The surface this binder covers is a stretch of helices and loops rich in aspartate and glutamate, with small and nonpolar side chains scattered among the charges. It belongs to a lysozyme inhibitor LprI N-terminal domain-containing protein from Rahnella.

The target sequence, which may be one domain of that protein: MKTFTAILSLALLTGTVHAEVCTQNEATAADLAIDNLSTWKAIYDNYTAYKQCDDGSIAEGNSEAIARMFADKWKETGKLQSLIDRDPTFEEYVLRHIDSTLDTDDLTQIAKLSSHSCPTRNKPFCSKLFAAVQAVEKQD

The starting design, an arginine-rich minibinder of 66 residues in two helices: RRLLRRRRRRERLKRQLAQQRERFRQFLRKFRSPDPSDDDRRFQRRISERFERRLERFVRRRLRRR

This is the structural model for those sequences.
């Protein structure tokens, strides 16, 4: 009876440690995928497949793709919201890519769009997006 | 006042480029092998060349906006 409980607890801890290594082959694939991140669906699929590789130059490429979606394709933010609604962890992924590697002109535009052009459905996200931009500009 | 804004933008761009190159070097350290194979060298070359192309596009976009 006592040994059964201890074994179950240890198995759960062991199960949670497994999967966050980016292999060289995965890094190659993640790097190549950056060229194709021109829709929120493509960015989401990239996130599910390669988030373990989201570091260094790959993270910078992901941040640029995300900035391009906001700055150049703001009308697509409803599609982003639908993905966040299905998978809330994607929201945090998108927001952390608003960082100091981005062009300051893009950050200014994103702040303007999120505060002045936010669709009603997206307002909770836009508030977080605006705050993420402000946090980056505060560090500068 | 236009000259001061241009100087601040250029200095910021220089800092961004230096930061991106340092982060790339740190990223590459994750894949460093004490005895690199031909595959390891091809990986390093390919990912470095693609990093430089992305960095050049970033700079070019900023110059086009000016």
């Amino acid at each position: 009876m006592k040994t059964f409980t201890a074994i179950l607890s240890l198995a759960l801890l062991t199960g949670t440690v497994h999967a966050e290594v980016c292999t060289q082959n995965e890094a190659t694939a993640a790097d190549l995928a950056i060229d194709n991140l021109s829709t929120w669906k493509a960015i989401y699929d990239n996130y599910t497949a390669y988030k373990q590789c989201d570091d260094g130059s790959i993270a910078e490429g992901n941040s640029e793709a995300i900035a391009r979606m906001f700055a150049d394709k703001w009308k697509e933010t409803g599609k982003l919201q639908s993905l966040i609604d299905r998978d809330p962890t994607f929201e945090e992924y998108v927001l952390r890519h608003i960082d100091s590697t981005l062009d300051t002109d893009d950050l200014t535009q994103i702040a303007k769009l999120s505060s002045h052009s936010c669709p009603t459905r997206n307002k909770p996200f836009c508030s977080k997006l605006f705050a993420a931009v402000q946090a980056v500009e505060k560090q500068d | 006042r236009r000259l001061l804004r241009r100087r601040r933008r250029r200095e910021r761009l220089k800092r961004q480029l230096a930061q991106q190159r340092e982060r790339f070097r740190q990223f590459l350290r994750k894949f460093r092998s004490p005895d690199p194979s031909d595959d390891d060298r091809r990986f390093q070359r390919r990912i470095s060349e693609r990093f430089e192309r992305r960095l050049e596009r970033f700079v070019r976009r900023r110059l086009r906006r000016r």

Every complex here is a computed model, and every outcome is a prediction drawn from those models rather than a measurement. Each candidate makes substitutions in the baseline, the best binder so far, and is compared with it.

Problem: What does Phe43Thr + Arg62Asn, both in the second helix, do to the starting design?

Solution: It comes out far behind in the prediction and is dropped. Phe43 rests against the target's Gln24 and Ala27, while Arg62 forms a salt bridge with its Asp103. The candidate cannot be placed reliably on the target, plausibly because it gives up a ring and a charge pair together.

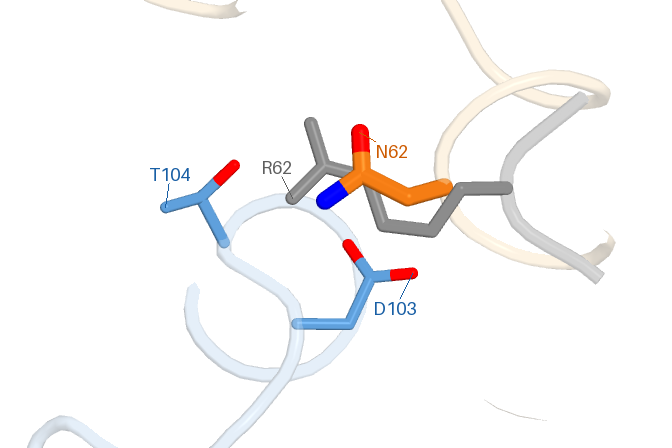
Arg62Asn near target Asp103 and Thr104, with the old side chain gray, the new one orange and target residues blue. Throughout, dashed lines are the polar contacts of just the one model drawn; a bond that most other predictions lack is treated as absent in the text.

Problem: How does Gln20Met, in the first helix, fare?

Solution: It outperforms the start in silico and becomes the baseline. Both side chains lie against target Glu60, but methionine is less polar and may be easier to bury there. Elsewhere, the binder's Arg61 gains salt bridges to target Asp103 and Asp106.

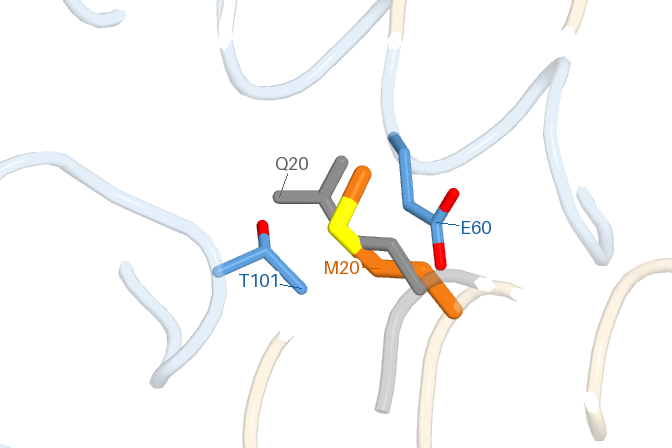
Gln20Met beside target Glu60 and Thr101.

Problem: What about Arg15Tyr, earlier in the same helix?

Solution: This substitution is expected to hurt, so Arg15 stays. The arginine pairs with target Asp140, whereas tyrosine finds no lasting partner. Losing that charge attraction is the likely cost.

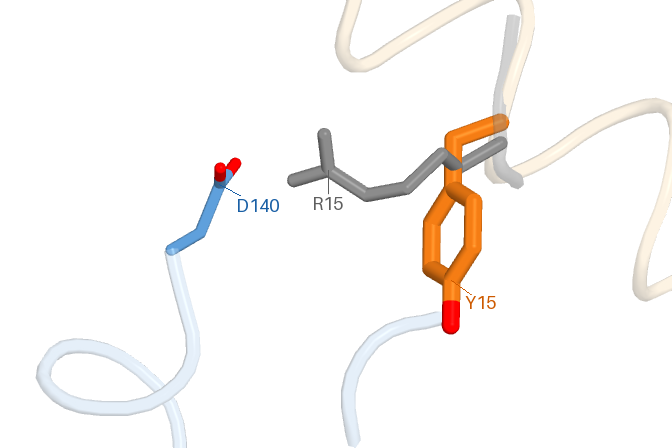
Arg15Tyr with target Asp140.

Problem: What happens with Ile47Lys + Arg50Thr in the second helix?

Solution: The pair underperforms badly in silico and is discarded. Ile47 leans on target Asp31, and lysine turns that into a salt bridge while hydrogen bonding to the backbone of target Ala27. However, Arg50 bridges the target's Asp31 and Asp35 and touches its Leu32, while the short threonine merely touches Asp31. The new charge pair apparently cannot make up for what is removed.

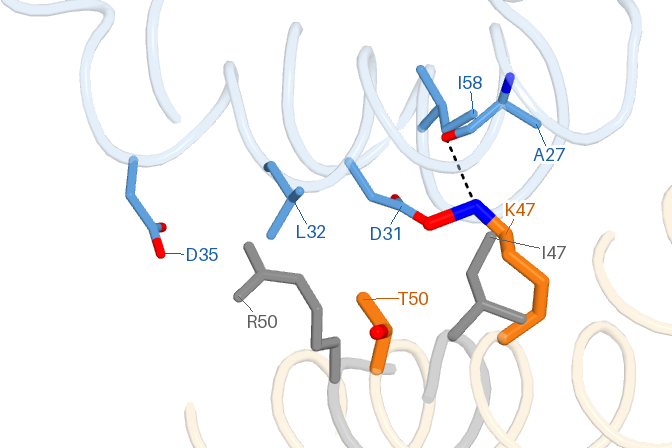
Ile47Lys + Arg50Thr among target Ala27, Asp31, Leu32 and Asp35.

Problem: How does Arg23Tyr + Ile47Arg, one in each helix, compare?

Solution: It is predicted to be very harmful, and the baseline stands. Arg23 only grazes the target's Gly56, Glu60 and Thr101, and the candidate yields no trustworthy arrangement to inspect. A positive charge at 47 now features in two large setbacks, hinting that the position prefers a nonpolar chain, though neither candidate isolates it.

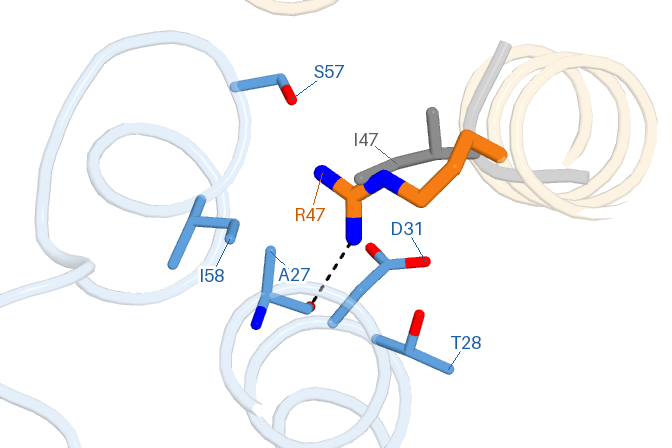
Ile47Arg near target Ala27, Asp31 and Ile58.

Problem: Where does Arg23Asp + Arg50Pro land?

Solution: It falls far behind in the prediction and is set aside, with no dependable model of the complex. Proline cannot reproduce Arg50's salt bridges to target Asp31 and Asp35. It also lacks the backbone hydrogen that a helix relies on, so it may distort the second helix.

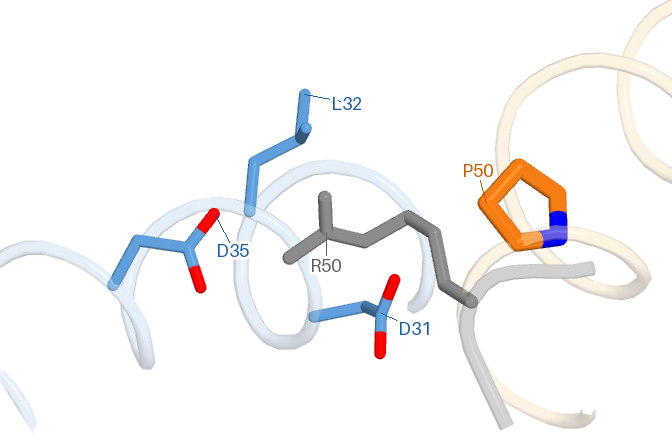
Arg50Pro laid onto the earlier design's pose, beside target Asp31, Leu32 and Asp35.

Problem: What comes of Arg23Asp + Phe27Leu, a turn apart in the first helix?

Solution: This candidate comes out ahead in the prediction, and both substitutions carry forward. Asp23 settles against target Gly56 and Glu60, despite sharing the glutamate's negative charge. Leu27 keeps the ring's contact with target Ile58 but loses those with Asp55 and Gly56. These contacts do not explain the gain. Still, Asp23 is tolerable here, which points to Arg50Pro as the previous candidate's main trouble.

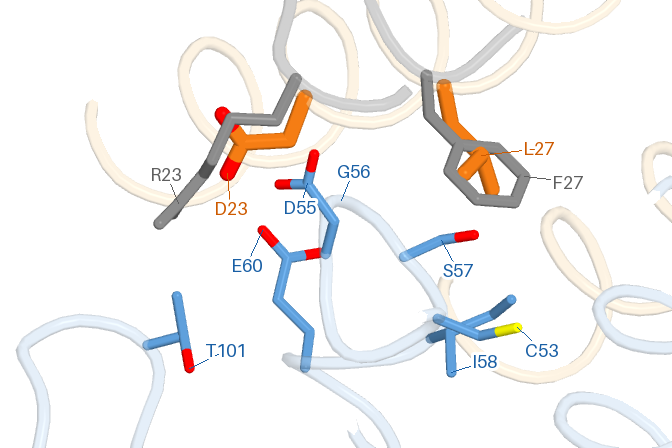
Arg23Asp + Phe27Leu facing target Asp55, Gly56, Ile58 and Glu60.

Problem: What is the effect of Phe24His + Ile47Met, spanning both helices?

Solution: The pair is expected to help and joins the baseline. Histidine keeps a ring against target Ser57 and adds a hydrogen bond that phenylalanine's side chain cannot make. Methionine stays on target Asp31 and also reaches Ile58, as suits a longer, flexible, nonpolar chain. The binder's Met20 and Leu27 also pick up target Thr101 and Asp55, respectively. Either substitution, or both, could be responsible.

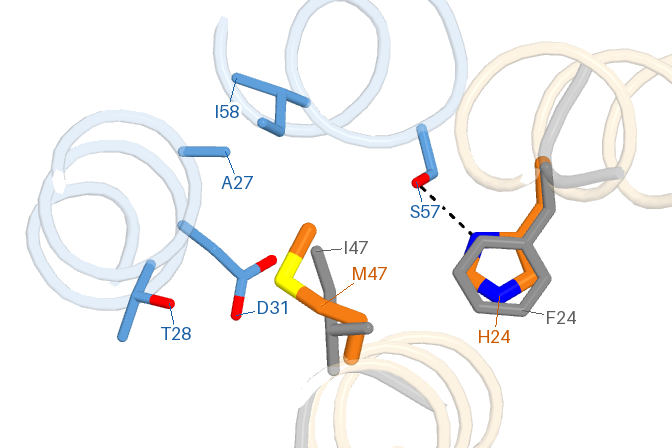
Phe24His + Ile47Met with target Asp31, Ser57 and Ile58.

Problem: How does the design respond to Asp39Glu + Arg60Ala in the second helix?

Solution: It comes out about level in the prediction, so neither is kept. Asp39 skims target Gln24, and glutamate only extends that light touch to Asn25. Position 60 has no stable target contact as either arginine or alanine.

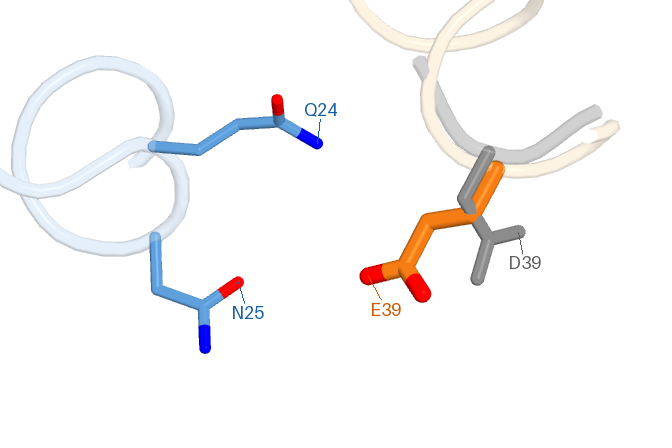
Asp39Glu near target Gln24 and Asn25.

Problem: And Arg12Lys + Asp39Glu?

Solution: The pair is predicted to be harmless but no real help, leaving the baseline unchanged. In the first helix, Arg12 sits against target Thr104 and forms a salt bridge with Asp140. Lysine only brushes both in this model, and Glu39 remains peripheral, so the arginine's closer contact seems dispensable.

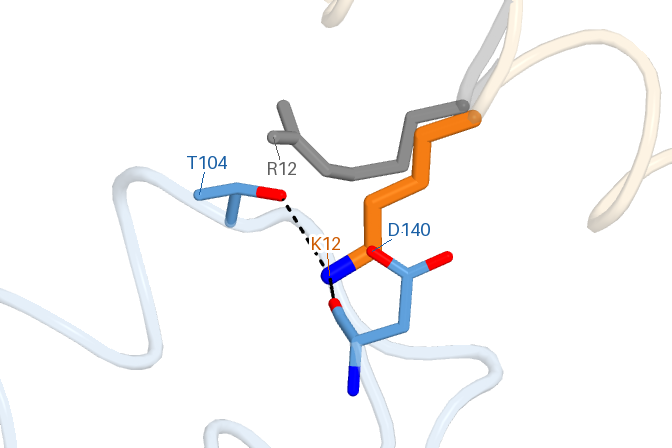
Arg12Lys beside target Thr104 and Asp140.

Problem: What follows from Phe31Ser + Phe43Tyr, which changes a phenylalanine in each helix?

Solution: The candidate underperforms by a wide margin in silico and is dropped. Phe31 covers the target's Cys22, Thr23, Gln24 and Ala27, and Phe43 shares the last two. No reliable complex emerges, but serine probably leaves this patch uncovered, and tyrosine's hydroxyl may be hard to accommodate.

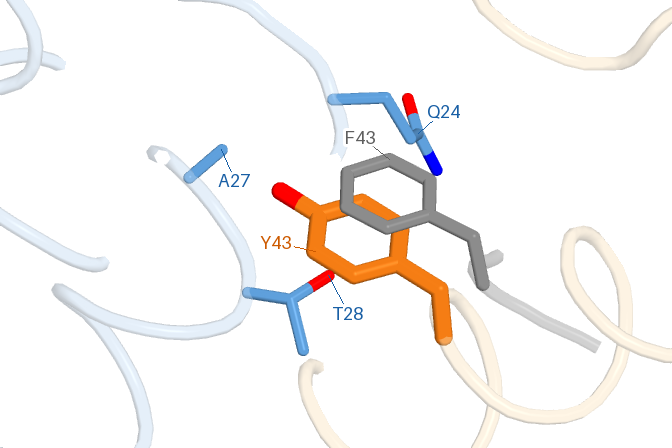
Phe43Tyr with target Gln24, Ala27 and Thr28.

Problem: How does Arg12Lys + Phe58Leu turn out?

Solution: It is predicted to be helpful and becomes the baseline. This time Lys12 hydrogen bonds to target Thr104 and retains the salt bridge to Asp140. In the second helix, Phe58 lies on target Asp103, while leucine just grazes Glu64. New salt bridges link binder Arg57 to target Asp35 and binder Arg62 to target Glu64. Since Arg12Lys brings no gain alongside Asp39Glu, the smaller residue at 58 may matter, perhaps by letting nearby arginines rearrange.

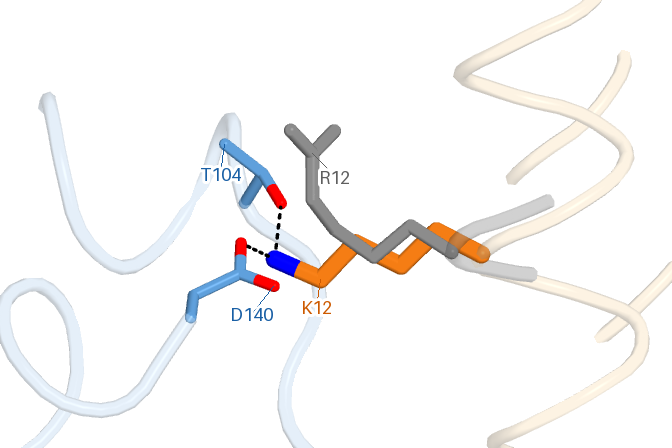
Arg12Lys and the target's Thr104 and Asp140.

Problem: What does Lys30His + Phe31Val do, late in the first helix?

Solution: It comes out behind in the prediction and is not adopted. Lys30's salt bridge to target Asp55 becomes a hydrogen bond from histidine. Valine still touches target Cys22 and Ala27 and makes a backbone hydrogen bond to Gln24, but loses the ring's packing against Thr23 and Gln24. Reduced charge attraction and reduced coverage could each contribute.

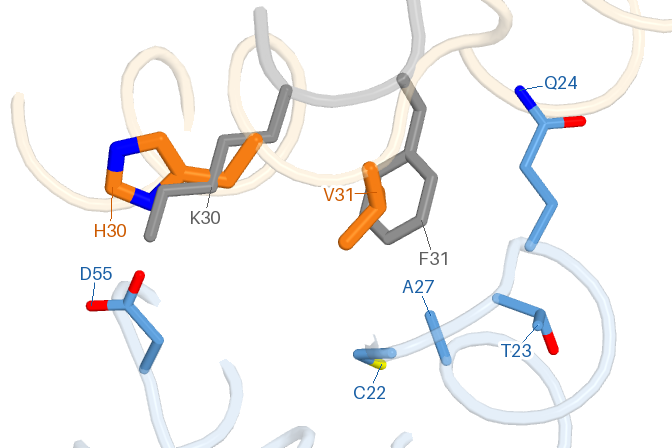
Lys30His + Phe31Val near target Cys22, Thr23, Gln24, Ala27 and Asp55.

Problem: Where does Asp39Arg + Leu58Val leave the design?

Solution: It roughly ties in silico, and the baseline holds. Arg39 gains a hydrogen bond to target Asn25, and Val58 meets target Glu64 more fully than leucine does. Meanwhile, binder Arg50 loses its bridge to target Asp35, so the gains and the loss may cancel.

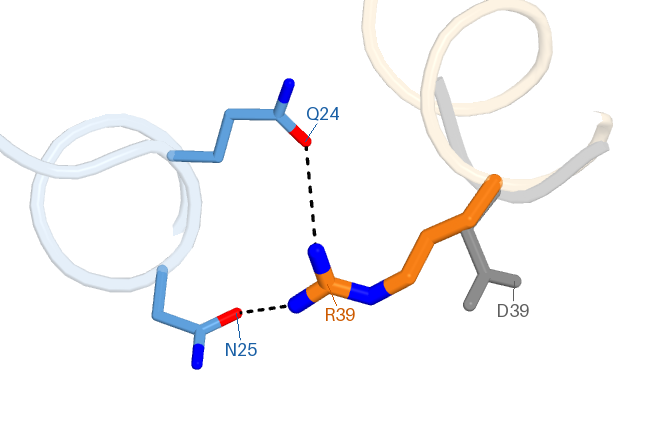
Asp39Arg beside target Gln24 and Asn25.

Problem: What about Asp39Gln + Arg53Glu, both in the second helix?

Solution: The pair is expected to make little difference and is not carried forward. Gln39 only skims target Gln24 and Asn25, and position 53 has no steady partner with either charge. Even a charge reversal seems tolerable away from the contact surface.

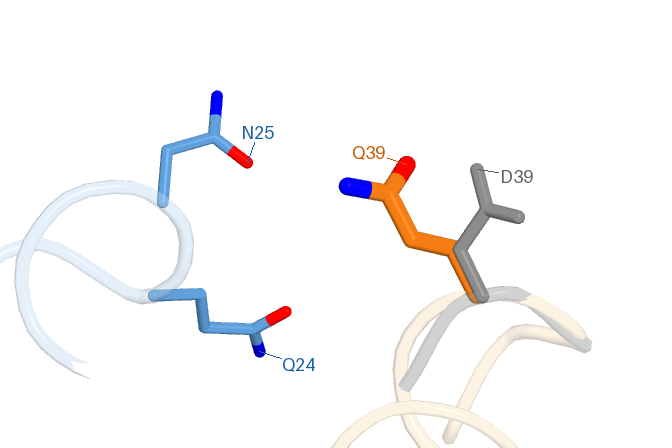
Asp39Gln with target Gln24 and Asn25.

Problem: How does Arg61Glu, late in the second helix, perform?

Solution: It is predicted to be about neutral, so Arg61 remains. The arginine lies against target Arg68, putting two positive charges together. Glutamate removes that repulsion but forms no lasting contact of its own, which may be why the swap brings no benefit.

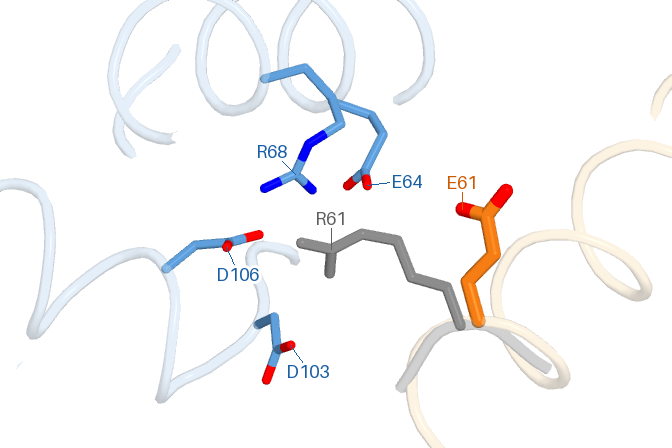
Arg61Glu near target Glu64, Arg68, Asp103 and Asp106.

The best design overall carries Arg12Lys + Gln20Met + Arg23Asp + Phe24His + Phe27Leu + Ile47Met + Phe58Leu. It comes out far ahead of the start in the prediction, with a confidently modelled interface.

Its sequence: RRLLRRRRRREKLKRQLAQMREDHRQLLRKFRSPDPSDDDRRFQRRMSERFERRLERLVRRRLRRR

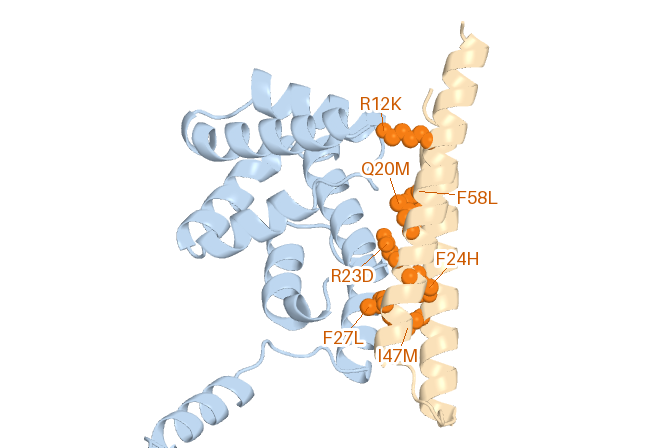
The final complex, with the target pale blue, the binder pale orange and side chains that differ from the start as orange spheres.

Against this target, the predictions favor positive side chains placed where they reach a carboxylate. The binder's Arg50, Arg54 and Arg57 engage the target's Asp31 and Asp35, Lys30 meets its Asp55, and Arg62 and Arg65 serve its Glu64, Asp103 and Asp106. Early in the first helix, Arg9 and Lys12 pair with target Asp105 and Asp140, arginine is preferred to tyrosine at 15, and Gln16 hydrogen bonds to the target's backbone.

Between the charges, the models favor snug packing: phenylalanines at binder positions 31 and 43 over target Gln24 and Ala27, and methionine at 20. Met47 and Leu27 against target Ile58, His24 at target Ser57, Asp23 and Leu58 also belong to the favored design, although each arrives as half of a pair.

The predictions argue against threonine or proline at 50, a positive charge at 47, and smaller or more polar replacements for the rings at 31 and 43, again on the evidence of paired substitutions. Binder positions 39, 53, 60 and 61 appear tolerant, with little predicted gain or loss from the side chains tried.